An isoleucine juts from a helix of the target, with an aspartate and a glutamate close by: a greasy knob in acidic surroundings. It belongs to the CobW C-terminal domain of YeiR, a zinc chaperone from Escherichia coli, and the binder facing it is a 119-residue nanobody.

Target sequence: CGWIFDADTVFDTIGILEWARLAPVERVKGVLRIPEGLVRINRQGDDLHIETQNVAPPDSRIELISSSEADWNALQSALLK

Starting nanobody: ELQLVESGGGLVQAGGSLTVSCAASGDIDIIYVMGWSRQAPGKERELVAEINRKGRATYADTVKGRFTISRDNAKNTLYLQMNSLKPEDTAMYYCAAAEQIGGRLTLHWGQGTQVTVSG

Folding the sequences together gives this model.
Amino acid sequence: CGWIFDADTVFDTIGILEWARLAPVERVKGVLRIPEGLVRINRQGDDLHIETQNVAPPDSRIELISSSEADWNALQSALLK
Amino acid sequence: ELQLVESGGGLVQAGGSLTVSCAASGDIDIIYVMGWSRQAPGKERELVAEINRKGRATYADTVKGRFTISRDNAKNTLYLQMNSLKPEDTAMYYCAAAEQIGGRLTLHWGQGTQVTVSG
Repeated sequence: CGWIFDADTVFDTIGILEWARLAPVERVKGVLRIPEGLVRINRQGDDLHIETQNVAPPDSRIELISSSEADWNALQSALLK
Repeated sequence: ELQLVESGGGLVQAGGSLTVSCAASGDIDIIYVMGWSRQAPGKERELVAEINRKGRATYADTVKGRFTISRDNAKNTLYLQMNSLKPEDTAMYYCAAAEQIGGRLTLHWGQGTQVTVSG
């Protein structure tokens, strides 16, 4: 499952970090816009890596992988808050 | 190591006010952003407010206009002033901080402080 959000969507930093840590999926990978630039997320299982850069991306992109059925709409709503 | 300790929770009547505090200690120079999250029983944890190193604050739509986040850099303490409290604000309130080492961010939470709004 994957989503693209346009440049008008700016995510709260702690909100993204909490979401990425708690999402009930096996993999999270993405680049998301925050007020100070971007965060790059790479999670496999419980192994979460987050990097930041002071460069705004043209859009936000995220990809989720789950071996079991996930509620993708609920996950997206939690991300967007 | 960064440590976060919340205090100031309690029972308050609807329409009332309460301030919760978060004392930060340890390796505080690497804090990138701080905030408050909350979790009610049976619900997902949600971000309430966050504040960056320059003092720029953002708020969840559900609390905007009623809650104010602030930090006292001299005391390394984060505050959440909550006004016009509603029963829906009942939750465990967690102090959150993202620490930055190099380009990497790591999320920390405290143990939480309970806020209960009755009436």

Every structure and outcome here is computed, not measured. Residues are numbered sequentially along each chain, not by an antibody scheme. Each round mutates the incumbent, the best binder so far.

Round 1 tries T58R+Q100N. Binder T58, in CDR2, hydrogen-bonds to target D12, while Q100, in CDR3, grazes target T52. What is the predicted consequence for binding?

Result: Essentially unaltered binding, so the starting design stays. R58 forms a salt bridge with target D12 and reaches V10 and P35, while N100 remains peripheral. Extra contacts alone do not guarantee a gain.

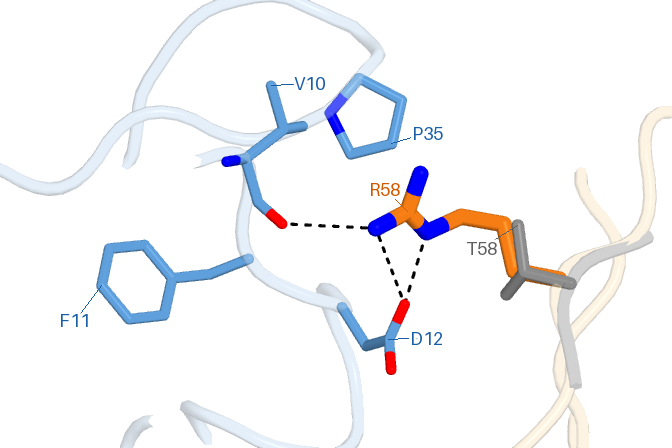
T58R beside target V10, D12 and P35, with the old side chain gray, the new one orange and target residues blue. These views use one predicted model apiece and draw its polar contacts as dashes; only those that persist from model to model count as bonds in the text.

Round 2 tries Y32Q. Binder Y32, in CDR1, rests against target T13. Does predicted binding go down?

Result: No, it stays level, and the incumbent holds. Q32 leans on target E36 instead, apparently trading one modest contact for another.

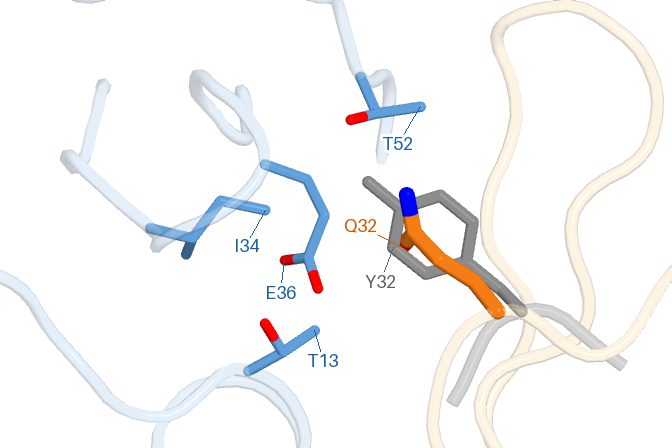
Y32Q with target T13, I34, E36 and T52.

Round 3 tries N52R+R104I+L105Y. Binder N52, in CDR2, hydrogen-bonds to target E36. In CDR3, R104 bonds to target H49, and L105 nestles against target L17, I50 and T52. Does the variant weaken or strengthen the modelled association?

Result: It weakens it and is dropped. R52 gains a salt bridge to target E36 and Y105 reaches target T13 and V39, but I104 gives up target H49. That loss, or the tyrosine's bulk, may outweigh the additions.

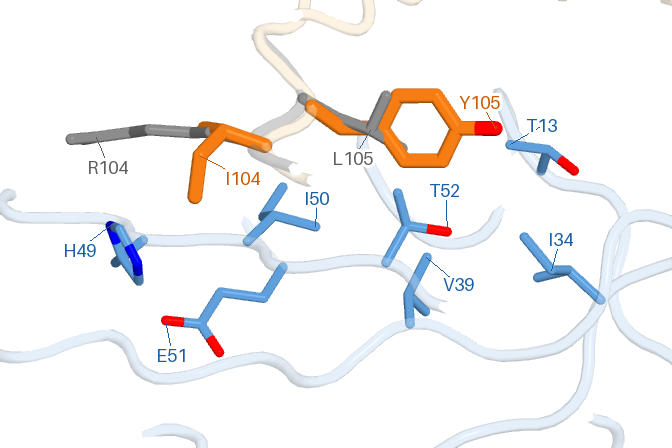
R104I+L105Y with target T13, V39, H49, I50 and T52.

Round 4 tries T58R alone, replacing the threonine that bonds to target D12. What effect on binding is expected?

Result: Slightly enhanced binding, and T58R is carried forward. The long, positive arginine pairs with target D12, hydrogen-bonds to the backbone of V10 and lies against P35. Its charge and reach plausibly suit this acidic loop, although the benefit is small and does not show alongside Q100N in round 1.

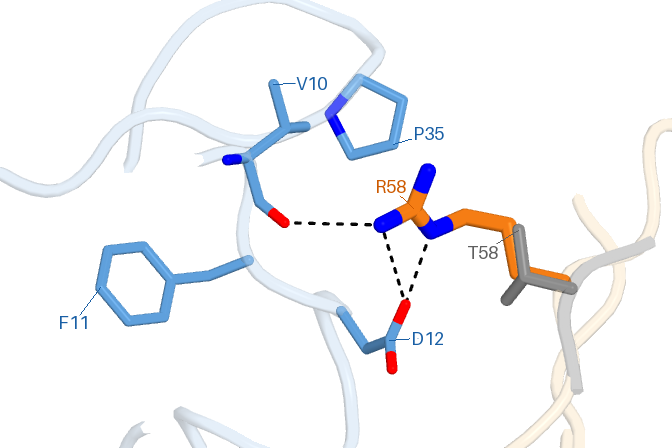
T58R with target V10, F11, D12 and P35.

Round 5 tries V33I+A98V. Binder V33, in CDR1, sits against target T13 and I14, while A98, in CDR3, scarcely reaches target L17. Does computed binding fall?

Result: No, it rises instead, and both mutations join the incumbent. I33 keeps the same partners, V98 meets target L17, and binder L107 now touches target I14. Slightly larger hydrophobic side chains probably fill space along the helix, though neither mutation can be credited alone.

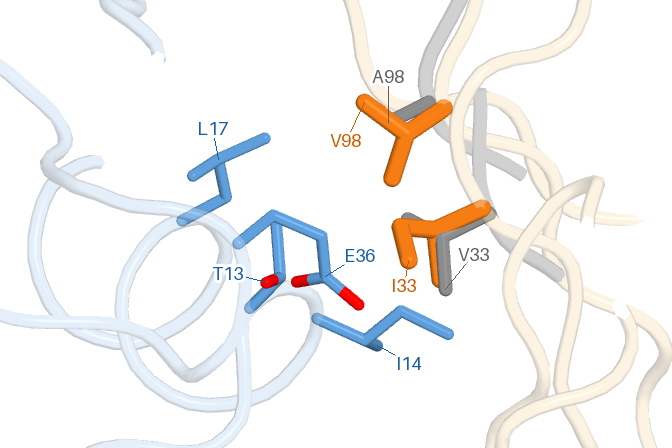
V33I+A98V with target T13, I14 and L17.

Round 6 tries Y32F+K54G+E99Q. Binder Y32 now touches target I34 and hydrogen-bonds to target T52, while binder K54 and E99 have no lasting target partner. Is the predicted association weaker or stronger?

Result: Neither, so nothing is kept. F32 lacks the bonding hydroxyl but adds contact with target T13 and E36, perhaps an even exchange. G54 and Q99 stay out of the interface.

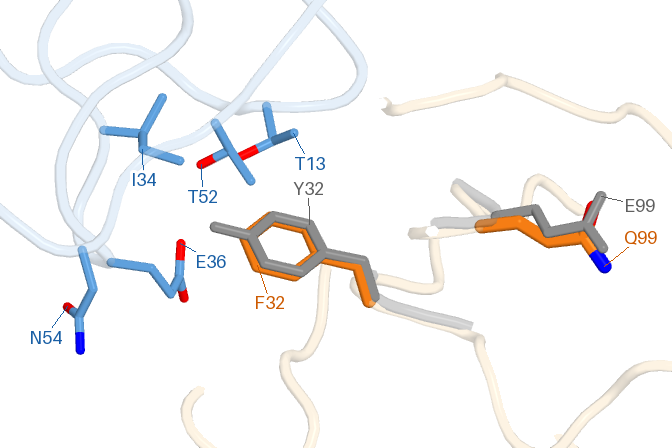
Y32F+E99Q with target T13, I34, E36 and T52.

Round 7 tries R56E+R104L. Binder R56, in CDR2, touches target P35 and forms a salt bridge with E36. Binder R104 bonds to target H49 and the L48 backbone. How does modelled binding respond?

Result: Probably reduced binding, and the incumbent stays. E56 puts a negative charge beside target E36, while L104 touches target H49 and E51 without the hydrogen bonds. Either change could be costly.

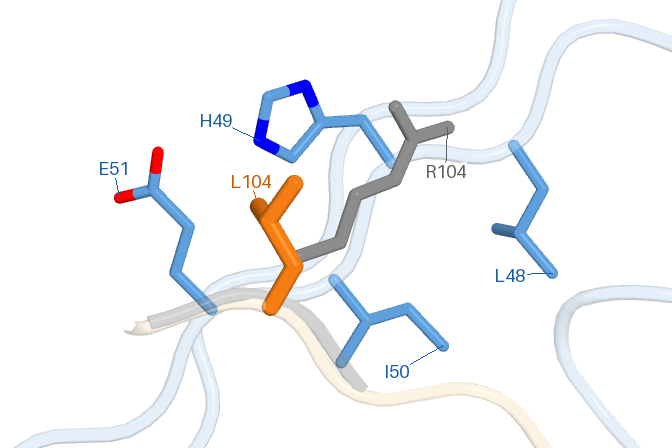
R104L with target L48, H49, I50 and E51.

Round 8 tries Y32F alone, removing the hydroxyl that bonds to target T52. Is binding expected to drop?

Result: No, it stays level, and the mutation is not adopted. The ring settles against target T13, I34 and E36, suggesting that the hydrogen bond is dispensable.

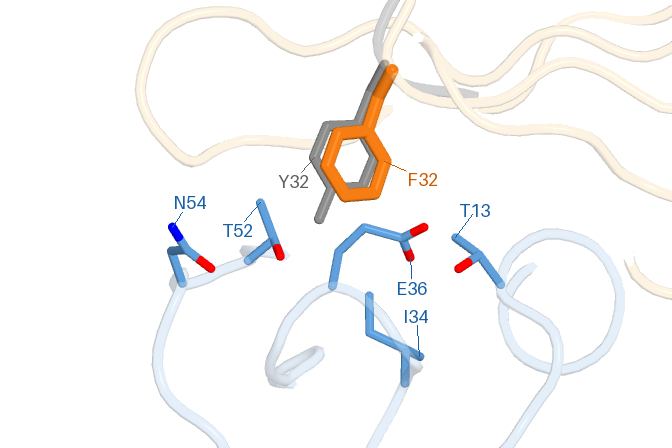
Y32F with target T13, I34, E36 and T52.

Round 9 tries G103Y+L105I. Binder G103 and L105 pair backbone to backbone with target T52 and I50, along a strand. Does this weaken or strengthen the computed association?

Result: It does neither, and the incumbent remains. Both backbone bonds survive, and I105 touches target L17, I50, E51 and T52. Pairing through the main chain may explain why these side chains can vary.

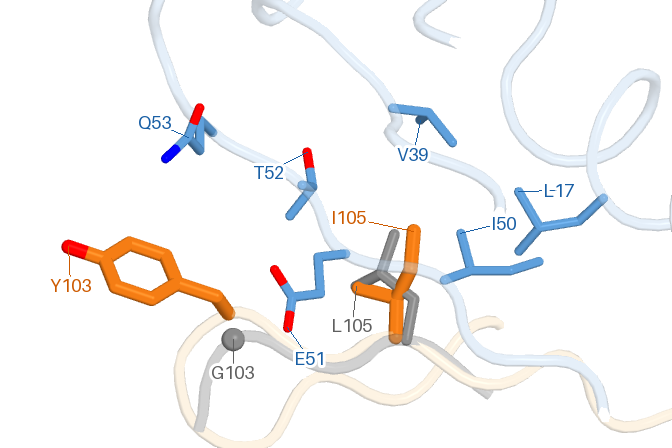
G103Y+L105I with target L17, I50, E51 and T52.

Round 10 tries R56E+R58W+R104N. These binder arginines engage target E36, D12 and H49, respectively. What is the predicted effect on binding?

Result: Greatly reduced binding, so the variant is discarded. E56 faces the like charge of target E36, W58 retains only target P35, and N104 hardly reaches the strand. Losing both CDR2 salt bridges may be why this fares worse than round 7.

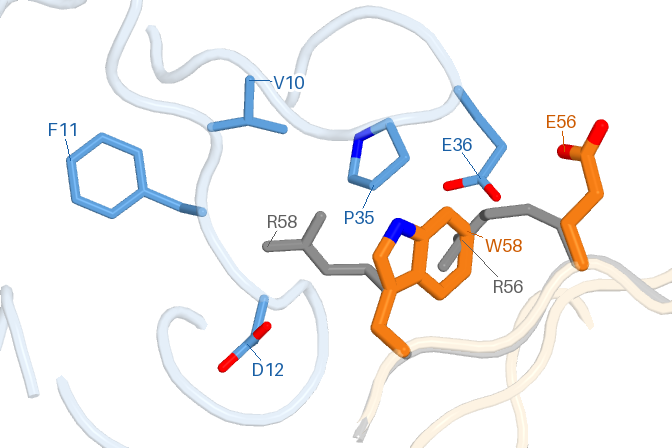
R56E+R58W with target V10, D12, P35 and E36.

Round 11 tries I28V+I33T+Q100E. Binder I28, in CDR1, has no stable target contact, I33 covers target T13 and I14, and Q100 brushes target T52. Does modelled binding go down?

Result: Yes, probably, and the incumbent stands. T33 keeps target I14 and bonds to E36 but leaves T13, while V28 and E100 gain nothing. A smaller, polar residue at 33 may cover the helix less well.

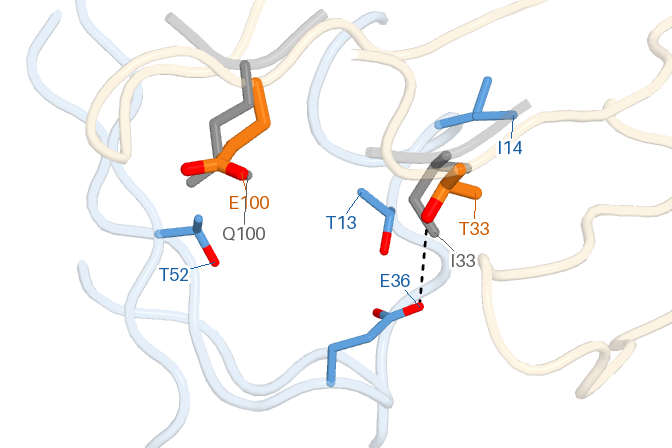
I33T+Q100E with target T13, I14, E36 and T52.

Round 12 tries I33T+Q100R, again changing the isoleucine over target T13 and I14 and the glutamine near target T52. Is the association expected to weaken or strengthen?

Result: It weakens, and neither mutation is kept. T33 touches both helix residues and R100 meets target T52, but binder Y32 loses target T52 and binder R56 slips off target P35. With opposite charges at 100 faring similarly, suspicion falls on the shared I33T.

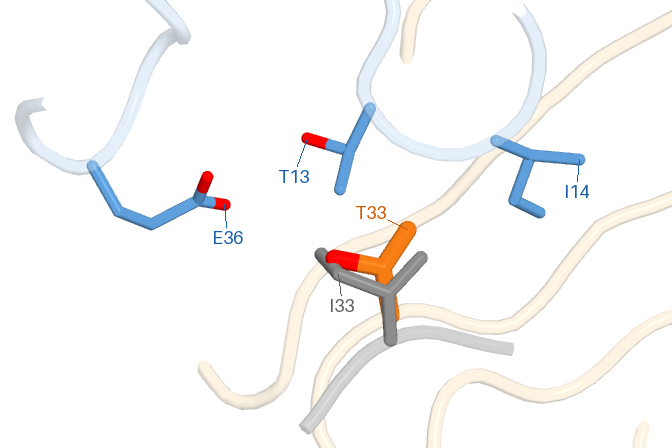
I33T with target T13, I14 and E36.

Round 13 tries I33T+R58N+Q100G. Binder I33 lies on the target helix, R58 holds target V10, D12 and P35, and Q100 skims target T52. What happens to computed binding?

Result: Greatly reduced binding, leaving the incumbent in place. T33 stays on the helix and bonds to target E36, G100 has no lasting contact, and N58 keeps only a hydrogen bond to target D12. Losing the arginine likely compounds the cost of threonine.

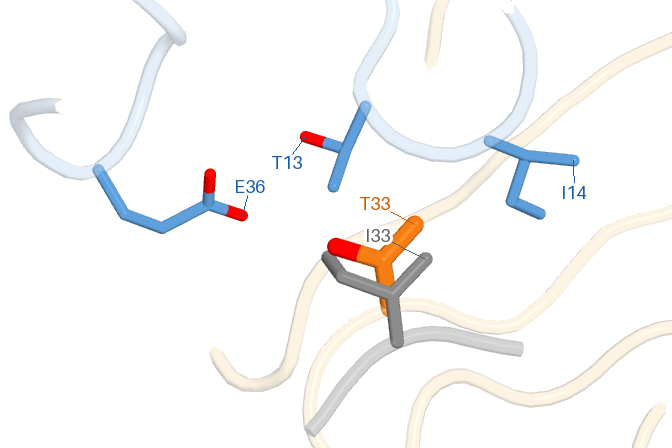
I33T beside target T13, I14 and E36.

Round 14 tries R58S+A96F. Binder R58 pairs with target D12, and A96, in CDR3, sits against target I14. Does predicted binding decline?

Result: Yes, sharply, and the pair is dropped. No reliable bound arrangement emerges, so contacts cannot explain the outcome. Crowding of target I14 by phenylalanine and loss of the salt bridge are both possibilities.

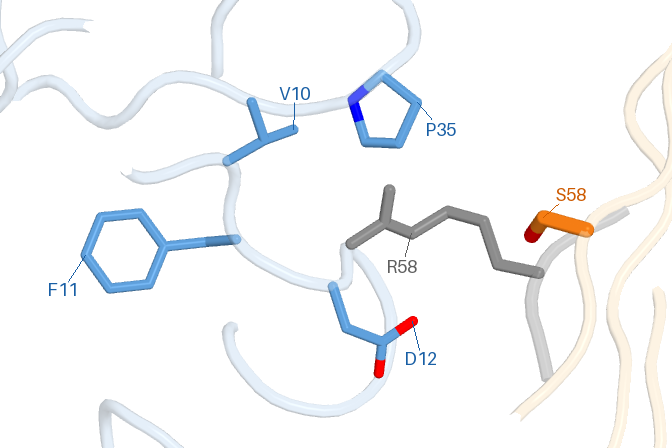
R58S with target V10, D12 and P35.

Round 15 tries I33Y+E50N+R58N. Binder I33 covers target T13 and I14, and R58 pairs with target D12. Binder E50, in CDR2, hydrogen-bonds to the backbone of target T13 and I14 despite the nearby charge of D12. Does the modelled association weaken or strengthen?

Result: It weakens greatly, and nothing is adopted. The binder cannot be placed with confidence, so any reason is conjecture. Glutamate may be needed for the backbone amides at the start of the helix, or tyrosine may be too large.

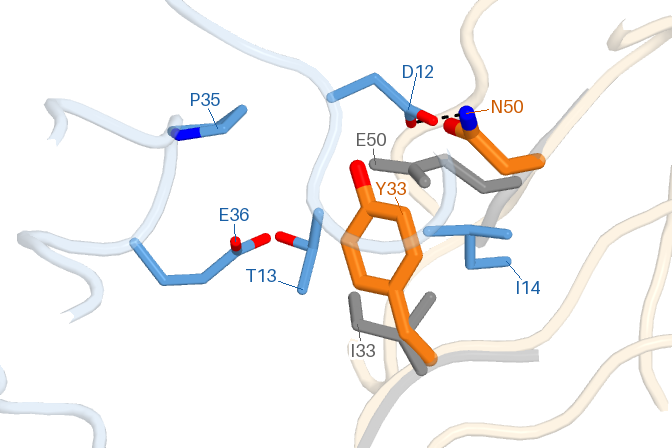
I33Y+E50N with target D12, T13 and I14.

Round 16 tries A96I+Q100S. Binder A96 touches target I14, and Q100 only just reaches target T52. What consequence for binding is expected?

Result: Essentially unaltered binding, so the incumbent continues. I96 touches target I14 and E18, while S100 makes no lasting contact. Position 96 seems able to accept some extra bulk without profiting from it.

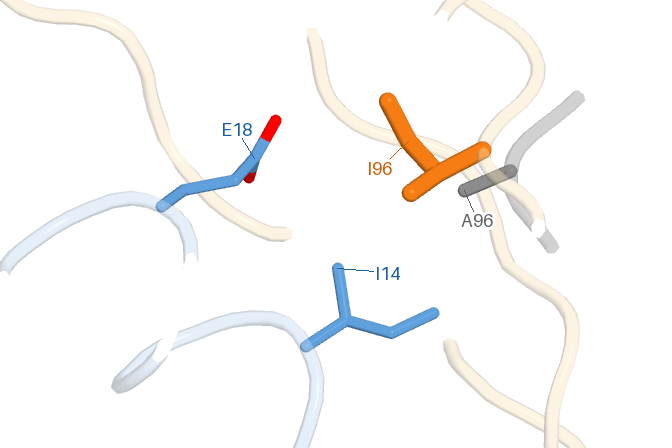
A96I with target I14 and E18.

Round 17 tries Y32F+E99Q+Q100N. Binder Y32 contacts target I34 and T52, E99 has no regular target partner, and Q100 grazes target T52. Does computed binding go down?

Result: No, it goes up instead, and all three are kept. F32 lies against target T13, I34 and E36, while Q99 and N100 gain no contacts. Those contacts do not explain the improvement. Each mutation has appeared in a level round, so the benefit may depend on the combination.

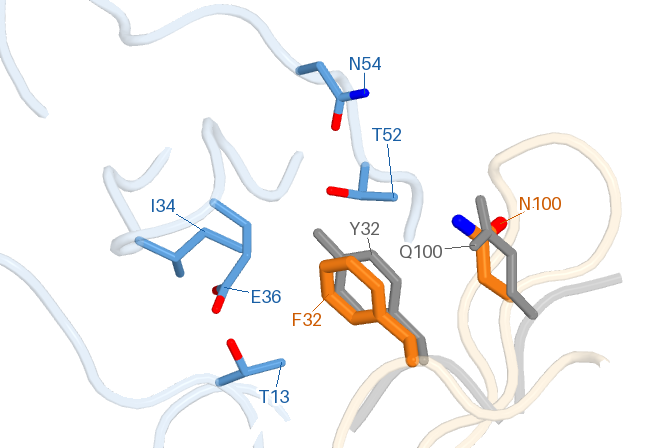
Y32F+Q100N with target T13, I34, E36 and T52.

The best design overall is this incumbent, Y32F+V33I+T58R+A98V+E99Q+Q100N. It is predicted to bind far better than the start, with a confidently modelled interface.

Final nanobody: ELQLVESGGGLVQAGGSLTVSCAASGDIDIIFIMGWSRQAPGKERELVAEINRKGRARYADTVKGRFTISRDNAKNTLYLQMNSLKPEDTAMYYCAAVQNIGGRLTLHWGQGTQVTVSG

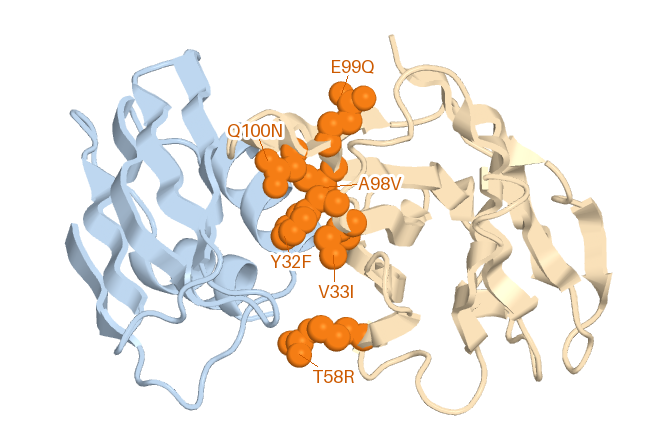
The whole final complex, with the target pale blue, the binder pale orange and side chains that differ from the start as orange spheres.

What, then, does this target want? The predictions favor medium-sized hydrophobic side chains over target T13, I14 and L17, supplied by binder I33 and V98 with support from L47, A96 and L107. Around that core, they favor arginines at binder 56 and 58, facing target E36 and D12. Binder E50 meets the helix backbone and appears worth retaining, although it is never changed alone.

Along the target strand, the favored designs keep backbone pairing through binder 103 and 105, with R104 bonding to target H49. Binder 32 is tolerant, and phenylalanine there accompanies a predicted gain only together with Q99 and N100. The predictions disfavor variants carrying threonine or tyrosine at binder 33, phenylalanine at 96, an acid at 56, or replacements for the arginines at 58 and 104, though each of these warnings comes from mutations made in combination.